Sequence changes in a nanobody against a cellobiose-specific IIA component

The target is the PTS system cellobiose-specific IIA component from Chloroflexota.

Target sequence: MTDFNEWEQTLFQLILHAGSARSFAKEAAEYAENYQWEDAEKSLQQANDEQTQAHKINTSIITKAARGEDVPFSVLLVHSLDLLMLAWAEIDNTEQVIRMNKRIETLEKEVAKCQNQQSKK

Starting nanobody, numbered sequentially along the chain: QVQLVETGGGLVQTGGSLRLSCKASGRTSSIYFMGWFRQAPGKERDFVAKINLNTDFLTYADSVKGRFTISRDNASNMVYLLMNNLKPEDTAVYYCAASLSWDPRLRSPEDADYWGQGTQVTVSS

Folding the sequences together gives this model.
């Protein structure tokens, strides 16, 4: 017999870790927008660590299904899987935000150089 | 269903450079991450560098940051590791790795779905 309370606890843990991963990814993007690269890297690492924990839980669910064990369908399951997918997408988006802001910072420095050279002429 | 073949290893003097290449073949459209790991004698396989093929985001181990550069060529399904300013402690077998999954994000050897056979890099004093 599946312990329904234990099943709900598993889904809540998945939700917790996926939600934390999203929060850290958002934090990393905010640091990147302010050119705070060390802080962005730390927050991105924390996002990846939380995503790893969510992945382990999702893998255990998939393993149970592969064994033919009953994996109950519920709104809570759908919600937990939605948050997992959002965490993945948000980490990838944050990586792009970091890349773009590094390029923006470089370009802003080059523009400042050009303005200085023009004022010296 | 993915095959990875490394080339470019060899013997080089301290301070020298090498470029490793990894050719991916087979069902390569499903690869999410590619990267490099290395294994020194008597040690575990350690992360070196990776590229997220969806975002082009590059990640490096601290010990190689500033000296190694990972890059890719989509047209040829090649990933490269340019190793500059080589040190004796860089001596290892270098392995190309690929992950088909967006999660885990190829941070540890157990995250890899496919490995190359490895190529020896030896840095002499």
């Amino acid at each position: 017999m599946t312990d329904f309370n234990e099943w709900e606890q598993t889904l809540f843990q998945l939700i917790l870790h996926a939600g934390s991963a999203r929060s850290f990814a958002k934090e990393a993007a905010e640091y990147a927008e302010n050119y705070q690269w060390e802080d962005a890297e730390k927050s991105l690492q924390q996002a990846n660590d939380e995503q790893t924990q969510a992945h382990k839980i999702n893998t255990s669910i998939i393993t149970k299904a592969a064994r033919g064990e009953d994996v109950p369908f519920s709104v809570l399951l759908v919600h937990s899987l939605d948050l997992l997918m959002l965490a993945w997408a948000e980490i990838d988006n944050t990586e792009q935000v970091i890349r773009m802001n590094k390029r923006i910072e470089t370009l802003e420095k080059e523009v400042a150089k050009c303005q200085n050279q023009q004022s010296k002429k | 269903q993915v095959q990875l073949v490394e080339t470019g290893g060899g013997l080089v003097q301290t301070g020298g450079s090498l470029r490793l290449s990894c050719k991916a073949s087979g069902r390569t459209s499903s690869i999410y991450f590619m990267g490099w790991f290395r294994q020194a004698p008597g040690k575990e396989r350690d992360f070196v560098a990776k590229i997220n093929l969806n975002t082009d985001f590059l990640t490096y181990a601290d010990s190689v940051k500033g000296r190694f550069t990972i890059s890719r060529d989509n047209a040829s399904n090649m990933v490269y590791l340019l190793m500059n300013n080589l040190k004796p402690e860089d001596t290892a077998v270098y392995y190309c790795a690929a992950s088909l999954s967006w999660d885990p994000r190829l941070r540890s050897p157990e995250d890899a779905d496919y490995w190359g056979q490895g190529t020896q890099v030896t840095v002499s004093s």

All structures and outcomes here are computed rather than measured, so each statement about binding is a prediction from a modelled interface.

1. Y32I+D56S, in CDR1 and CDR2, greatly reduces predicted binding. In the parent sequence, Tyr32 lies against target Trp88 and Asp92 and hydrogen-bonds to the latter, while Asp56 rests on target Arg99. Isoleucine has neither ring nor hydroxyl, and serine gives up the negative charge beside the arginine. The candidate cannot be placed reliably, and either change could be responsible.

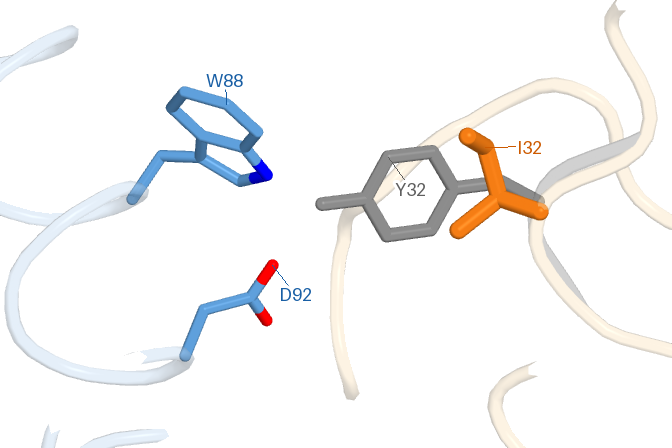
Y32I overlaid on the parent pose near target Trp88 and Asp92, with the old side chain gray, the new one orange and target residues blue. These views use one predicted model apiece and draw its polar contacts as dashes; the description keeps to bonds found in a majority of the models.

2. N52D+F57R, both in CDR2, ranks far lower. Binder Asn52 hydrogen-bonds to target Asp92 and Glu95, so an aspartate would put a third carboxylate beside these two. Binder Phe57 covers target Leu44, Glu95 and Ile98, a partly hydrophobic patch that may suit arginine poorly. No dependable pose emerges, and the parent sequence stays.

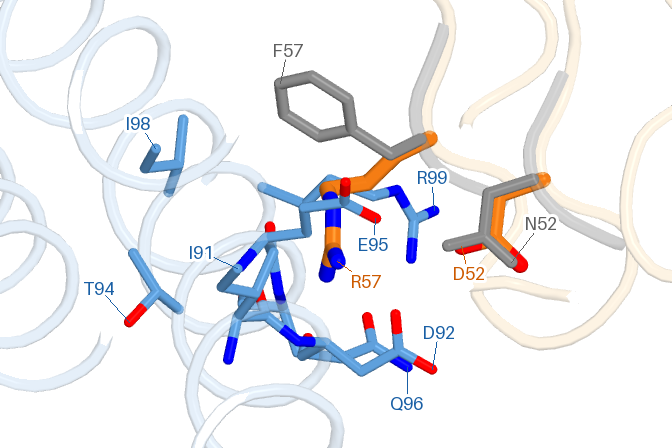
N52D+F57R overlaid on the parent pose, with target Asp92, Glu95 and Ile98.

3. With W102R in CDR3, predicted binding is improved. Binder Trp102 sits against target Met85 and Trp88, whereas the arginine keeps only Trp88. The contacts alone do not explain the gain, although a positive charge may be welcome near target Asp92. This candidate becomes the parent sequence.

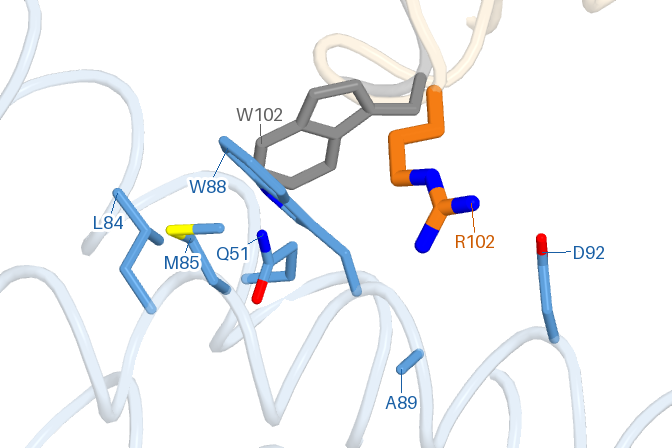
W102R beside target Met85, Trp88 and Asp92.

4. D103S, at the next CDR3 position, ranks higher. Binder Asp103 hydrogen-bonds to target Gln51 and His55 and also contacts Trp88; serine only grazes His55 and Trp88. Elsewhere, binder Tyr32 and Phe33 come against target Trp88 as Arg102 leaves it, and binder Phe57 reaches target Arg99. The smaller, neutral residue may let these rings settle better. D103S is carried forward with W102R.

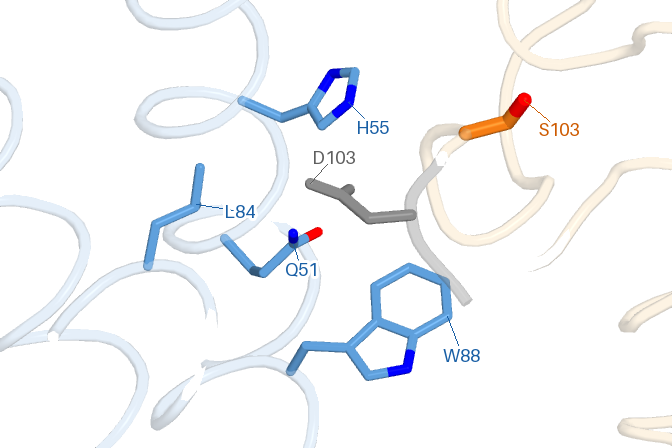
D103S among target Gln51, His55, Leu84 and Trp88.

5. When F57R is made alone, the modelled interface deteriorates sharply. The parent's Phe57 now spans target Leu44, Glu95, Ile98 and Arg99, and the arginine candidate has no well-defined pose. Any attraction to Glu95 is probably outweighed by placing a charge against two aliphatic side chains and another arginine.

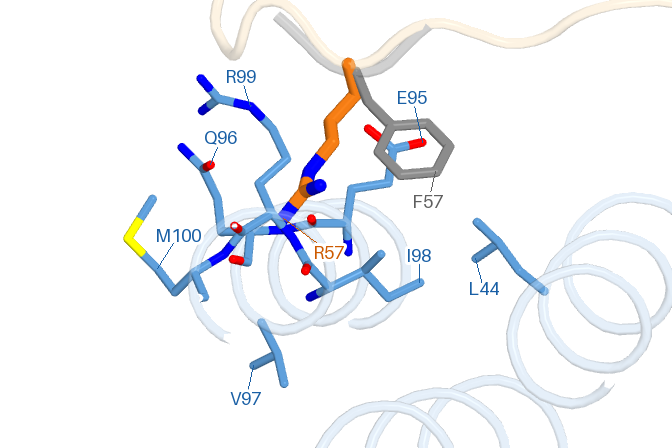
F57R superimposed on the parent pose, with target Leu44, Glu95, Ile98 and Arg99.

6. R105N, in CDR3, reduces predicted binding. Binder Arg105 forms salt bridges to target Asp92 and Glu95, hydrogen-bonds to Asn48 and lies along Trp88 and Ile91. Asparagine merely brushes target Asn48 and Thr52, and binder Phe33 also loses Trp88. The replacement seems to lack both the reach and the charge for the acidic pair.

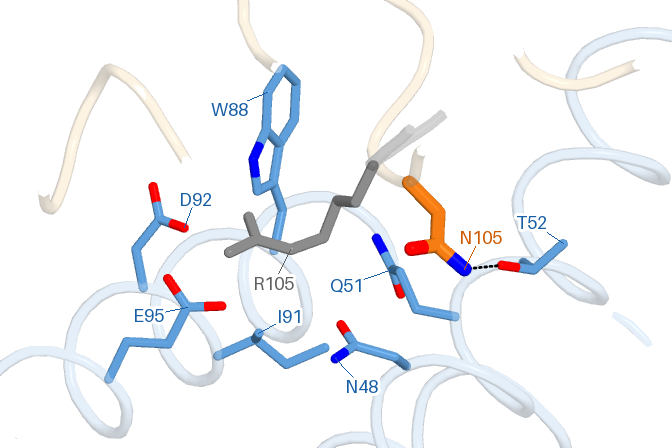
R105N with target Asn48, Thr52, Asp92 and Glu95.

7. The R105Y candidate ranks far lower. Tyrosine offers a large packing surface but cannot replace the salt bridges to target Asp92 and Glu95, and the binder's placement becomes uncertain. Both replacements remove the charge, and a rigid ring may also be harder to accommodate than asparagine. Arg105 stays.

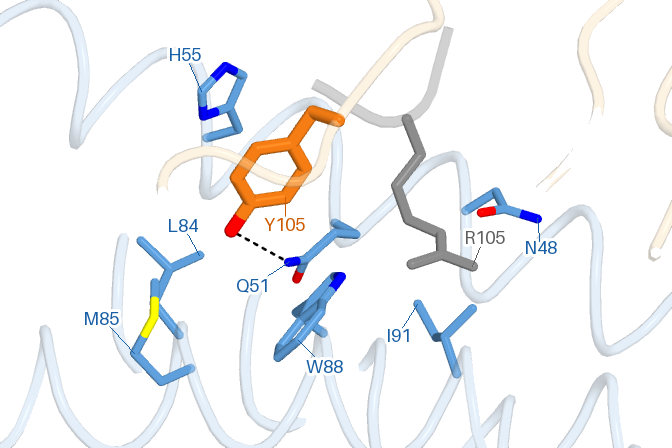
R105Y near target Asn48, Gln51, Trp88 and Ile91.

8. F57H, back in CDR2, leaves predicted binding much reduced. Histidine keeps a flat ring, but a smaller and more polar one, and no reliable pose results. Taken with F57R, this suggests that the patch around target Leu44 and Ile98 needs a hydrophobic partner and that aromaticity alone is insufficient.

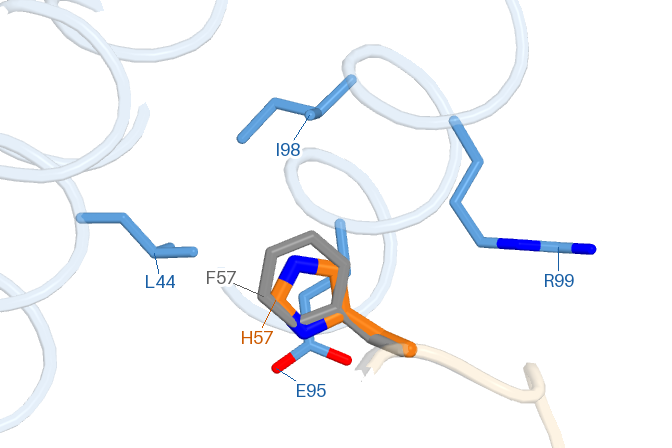
F57H laid onto the parent pose beside target Leu44, Glu95, Ile98 and Arg99.

9. With F33G in CDR1, the modelled interface deteriorates severely. Glycine removes the ring that the parent sequence sets against target Trp88, and the candidate finds no convincing position on the target. Lost packing and a more flexible loop could both contribute.

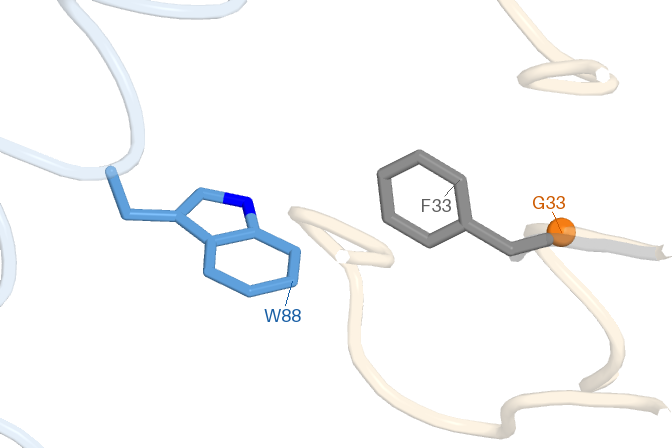
F33G overlaid on the parent pose next to target Trp88.

10. S103E+R105Y, both in CDR3, ranks far below the parent sequence. Glutamate puts a long acidic side chain where serine lightly touches target His55 and Trp88, and tyrosine again removes the salt bridges to target Asp92 and Glu95. The pose is uncertain. Because R105Y is so damaging alone, this says little about Glu103.

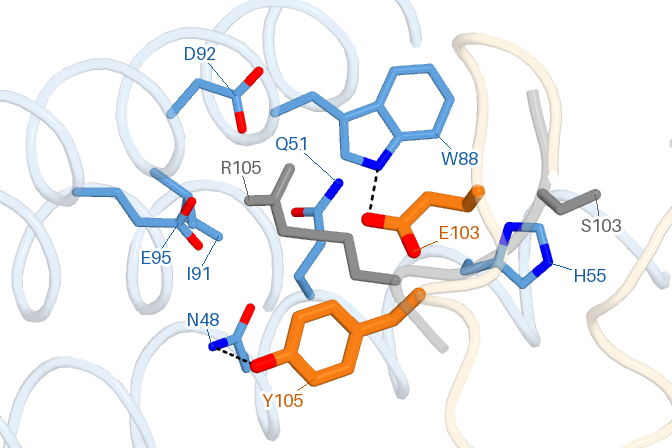
S103E+R105Y with target His55, Trp88, Asp92 and Glu95.

11. F33I greatly reduces predicted binding. Where binder Phe33 meets target Trp88, isoleucine makes no persistent target contact, and the nanobody adopts a different pose. Hydrophobicity alone appears insufficient here; as with glycine, the missing ring may matter for packing or for supporting the neighbouring loops.

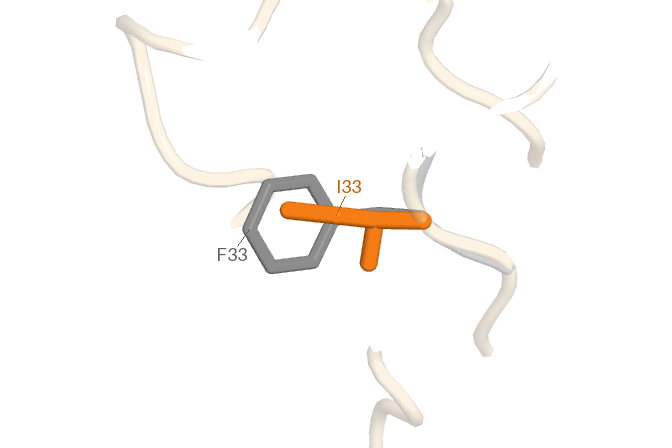
F33I with the parent laid onto the new pose and no target residue close enough to draw.

12. With S103P+P104S, which moves the CDR3 proline one place earlier, the modelled interface improves greatly. Previously, binder Ser103 only skimmed the target and Pro104 rested on target His55. Now Pro103 nestles against target His55, Leu84 and Trp88 and makes backbone hydrogen bonds to Gln51 and Trp88, while Ser104 adds its own backbone bond to Trp88. Binder Arg102 regains Trp88, and Arg107 contacts target Asn48 and bonds to its backbone. In exchange, binder Tyr32 loses target Asp92 and Phe33 loses Trp88. The shifted proline probably presents the loop backbone more favorably, though neither change can be credited alone. Both enter the parent sequence.

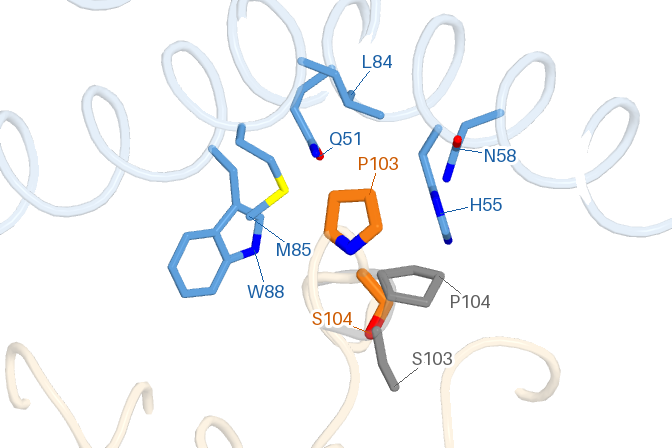
S103P+P104S with the parent laid onto the new pose, near target Gln51, His55, Leu84 and Trp88.

13. N52T, in CDR2, ranks much lower. Binder Asn52 hydrogen-bonds to both target Asp92 and Glu95, but threonine holds only Glu95. Although binder Phe33 recovers target Trp88, Arg107 loses its hydrogen bonds to target Asn48 and Thr52 and its salt bridge to Asp49. The amide's ability to span both acids may help align the wider interface.

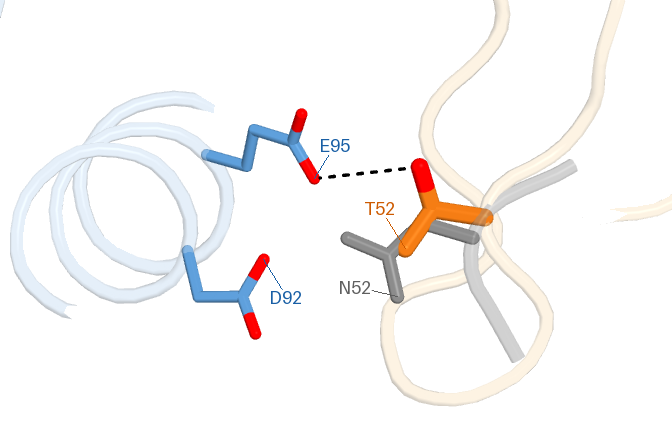
N52T beside target Asp92 and Glu95.

14. After N54I, also in CDR2, predicted binding is strongly reduced. Binder Asn54 has only glancing contact with target Trp88, Asp92 and Gln96, whereas isoleucine presses on Glu95 and the pose shifts. Binder Thr55 picks up target Ile98 and Lys102, and Phe57 reaches target Ala40. However, Tyr32 leaves Trp88, and both Asn52 and Thr55 lose interactions with Asp92. A branched hydrophobic residue here apparently displaces its neighbours from better partners.

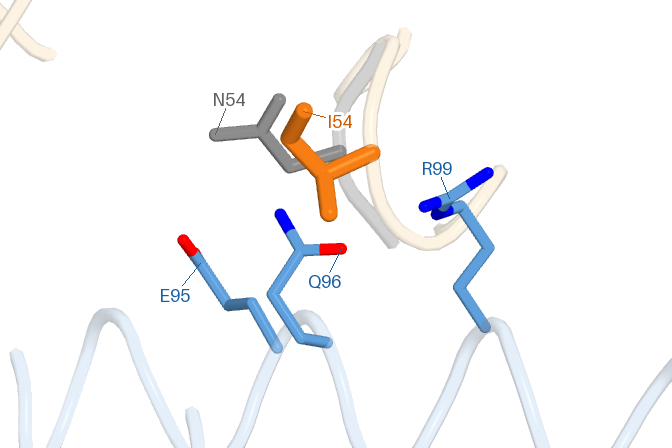
N54I with the parent superimposed on the new pose, near target Glu95, Gln96 and Arg99.

15. The neighbouring change, T55V, makes the modelled interface deteriorate sharply. Binder Thr55 fits against target Asp92, Glu95 and Gln96, with a hydrogen bond to Glu95 and a backbone bond to Arg99. In a different pose, valine lies against target Leu44, Glu95 and Ile98, with a backbone bond to Lys102. The two side chains are nearly the same shape, so the hydroxyl is probably what matters.

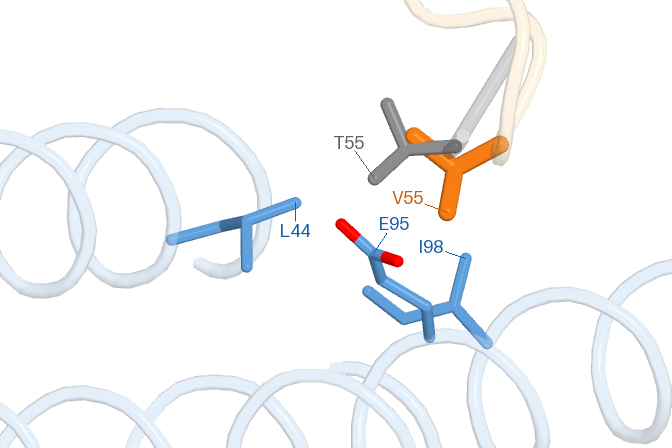
T55V with the parent laid onto the new pose, beside target Leu44, Glu95 and Ile98.

16. Y32M+P103A, in CDR1 and CDR3, ranks far lower. Methionine preserves the packing of binder Tyr32 against target Trp88. Ala103 retains target His55 and the backbone bond to Gln51, but loses proline's contacts with Leu84 and Trp88. New hydrogen bonds from binder Asn54 to target Asp92 and from the Arg102 backbone to Trp88 do not compensate. The lost contacts point toward P103A, but Y32M may also contribute, and neither is kept.

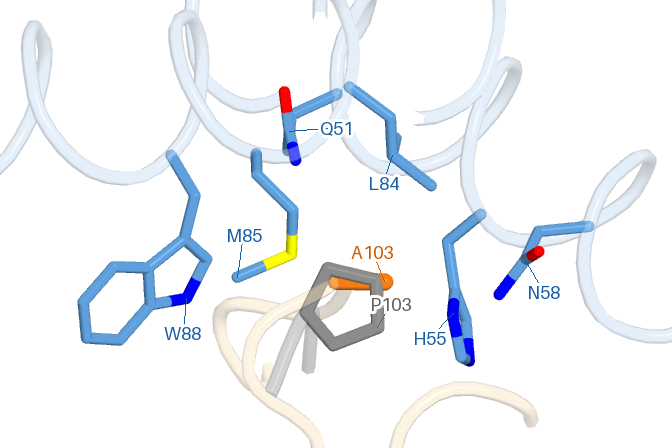
P103A among target Gln51, His55, Leu84 and Trp88.

The best design is candidate 12, which ranks far higher than the starting nanobody and differs from it by W102R+D103P+P104S.

Final sequence: QVQLVETGGGLVQTGGSLRLSCKASGRTSSIYFMGWFRQAPGKERDFVAKINLNTDFLTYADSVKGRFTISRDNASNMVYLLMNNLKPEDTAVYYCAASLSRPSRLRSPEDADYWGQGTQVTVSS

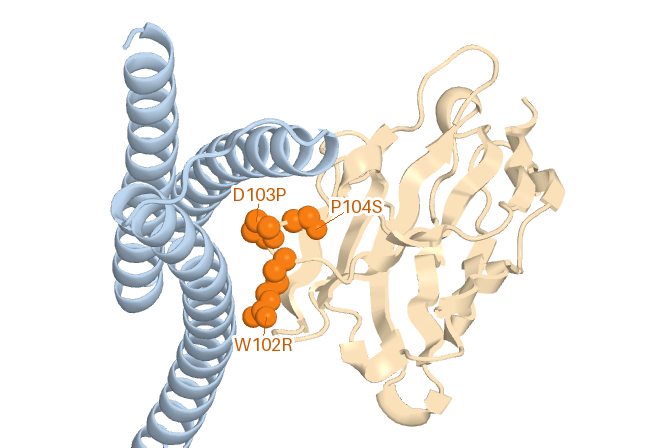
The final complex, with the target pale blue, the binder pale orange and the side chains changed by W102R+D103P+P104S as orange spheres.

The predictions favor a binder that surrounds target Trp88 and satisfies the acidic pair Asp92 and Glu95. Around Trp88, that means binder Arg102 in preference to tryptophan, followed by Pro103 and Ser104 for close packing and backbone hydrogen bonds, with Tyr32 alongside. The acids are best served by the long, positive Arg105, the amide of Asn52 and the hydroxyl of Thr55. Binder Phe57 supplies a hydrophobic ring for target Leu44 and Ile98. Binder Lys65 and Arg107 add salt bridges to target Glu41 and Asp49, respectively, although neither position is varied here.

The predictions disfavor polar or charged replacements at binder position 57, neutral ones at 105, and beta-branched substitutes for Asn52 and Asn54 or valine for Thr55. They also favor keeping Phe33, which, like Asn54, has little direct contact in the final model but tolerates none of the replacements tried.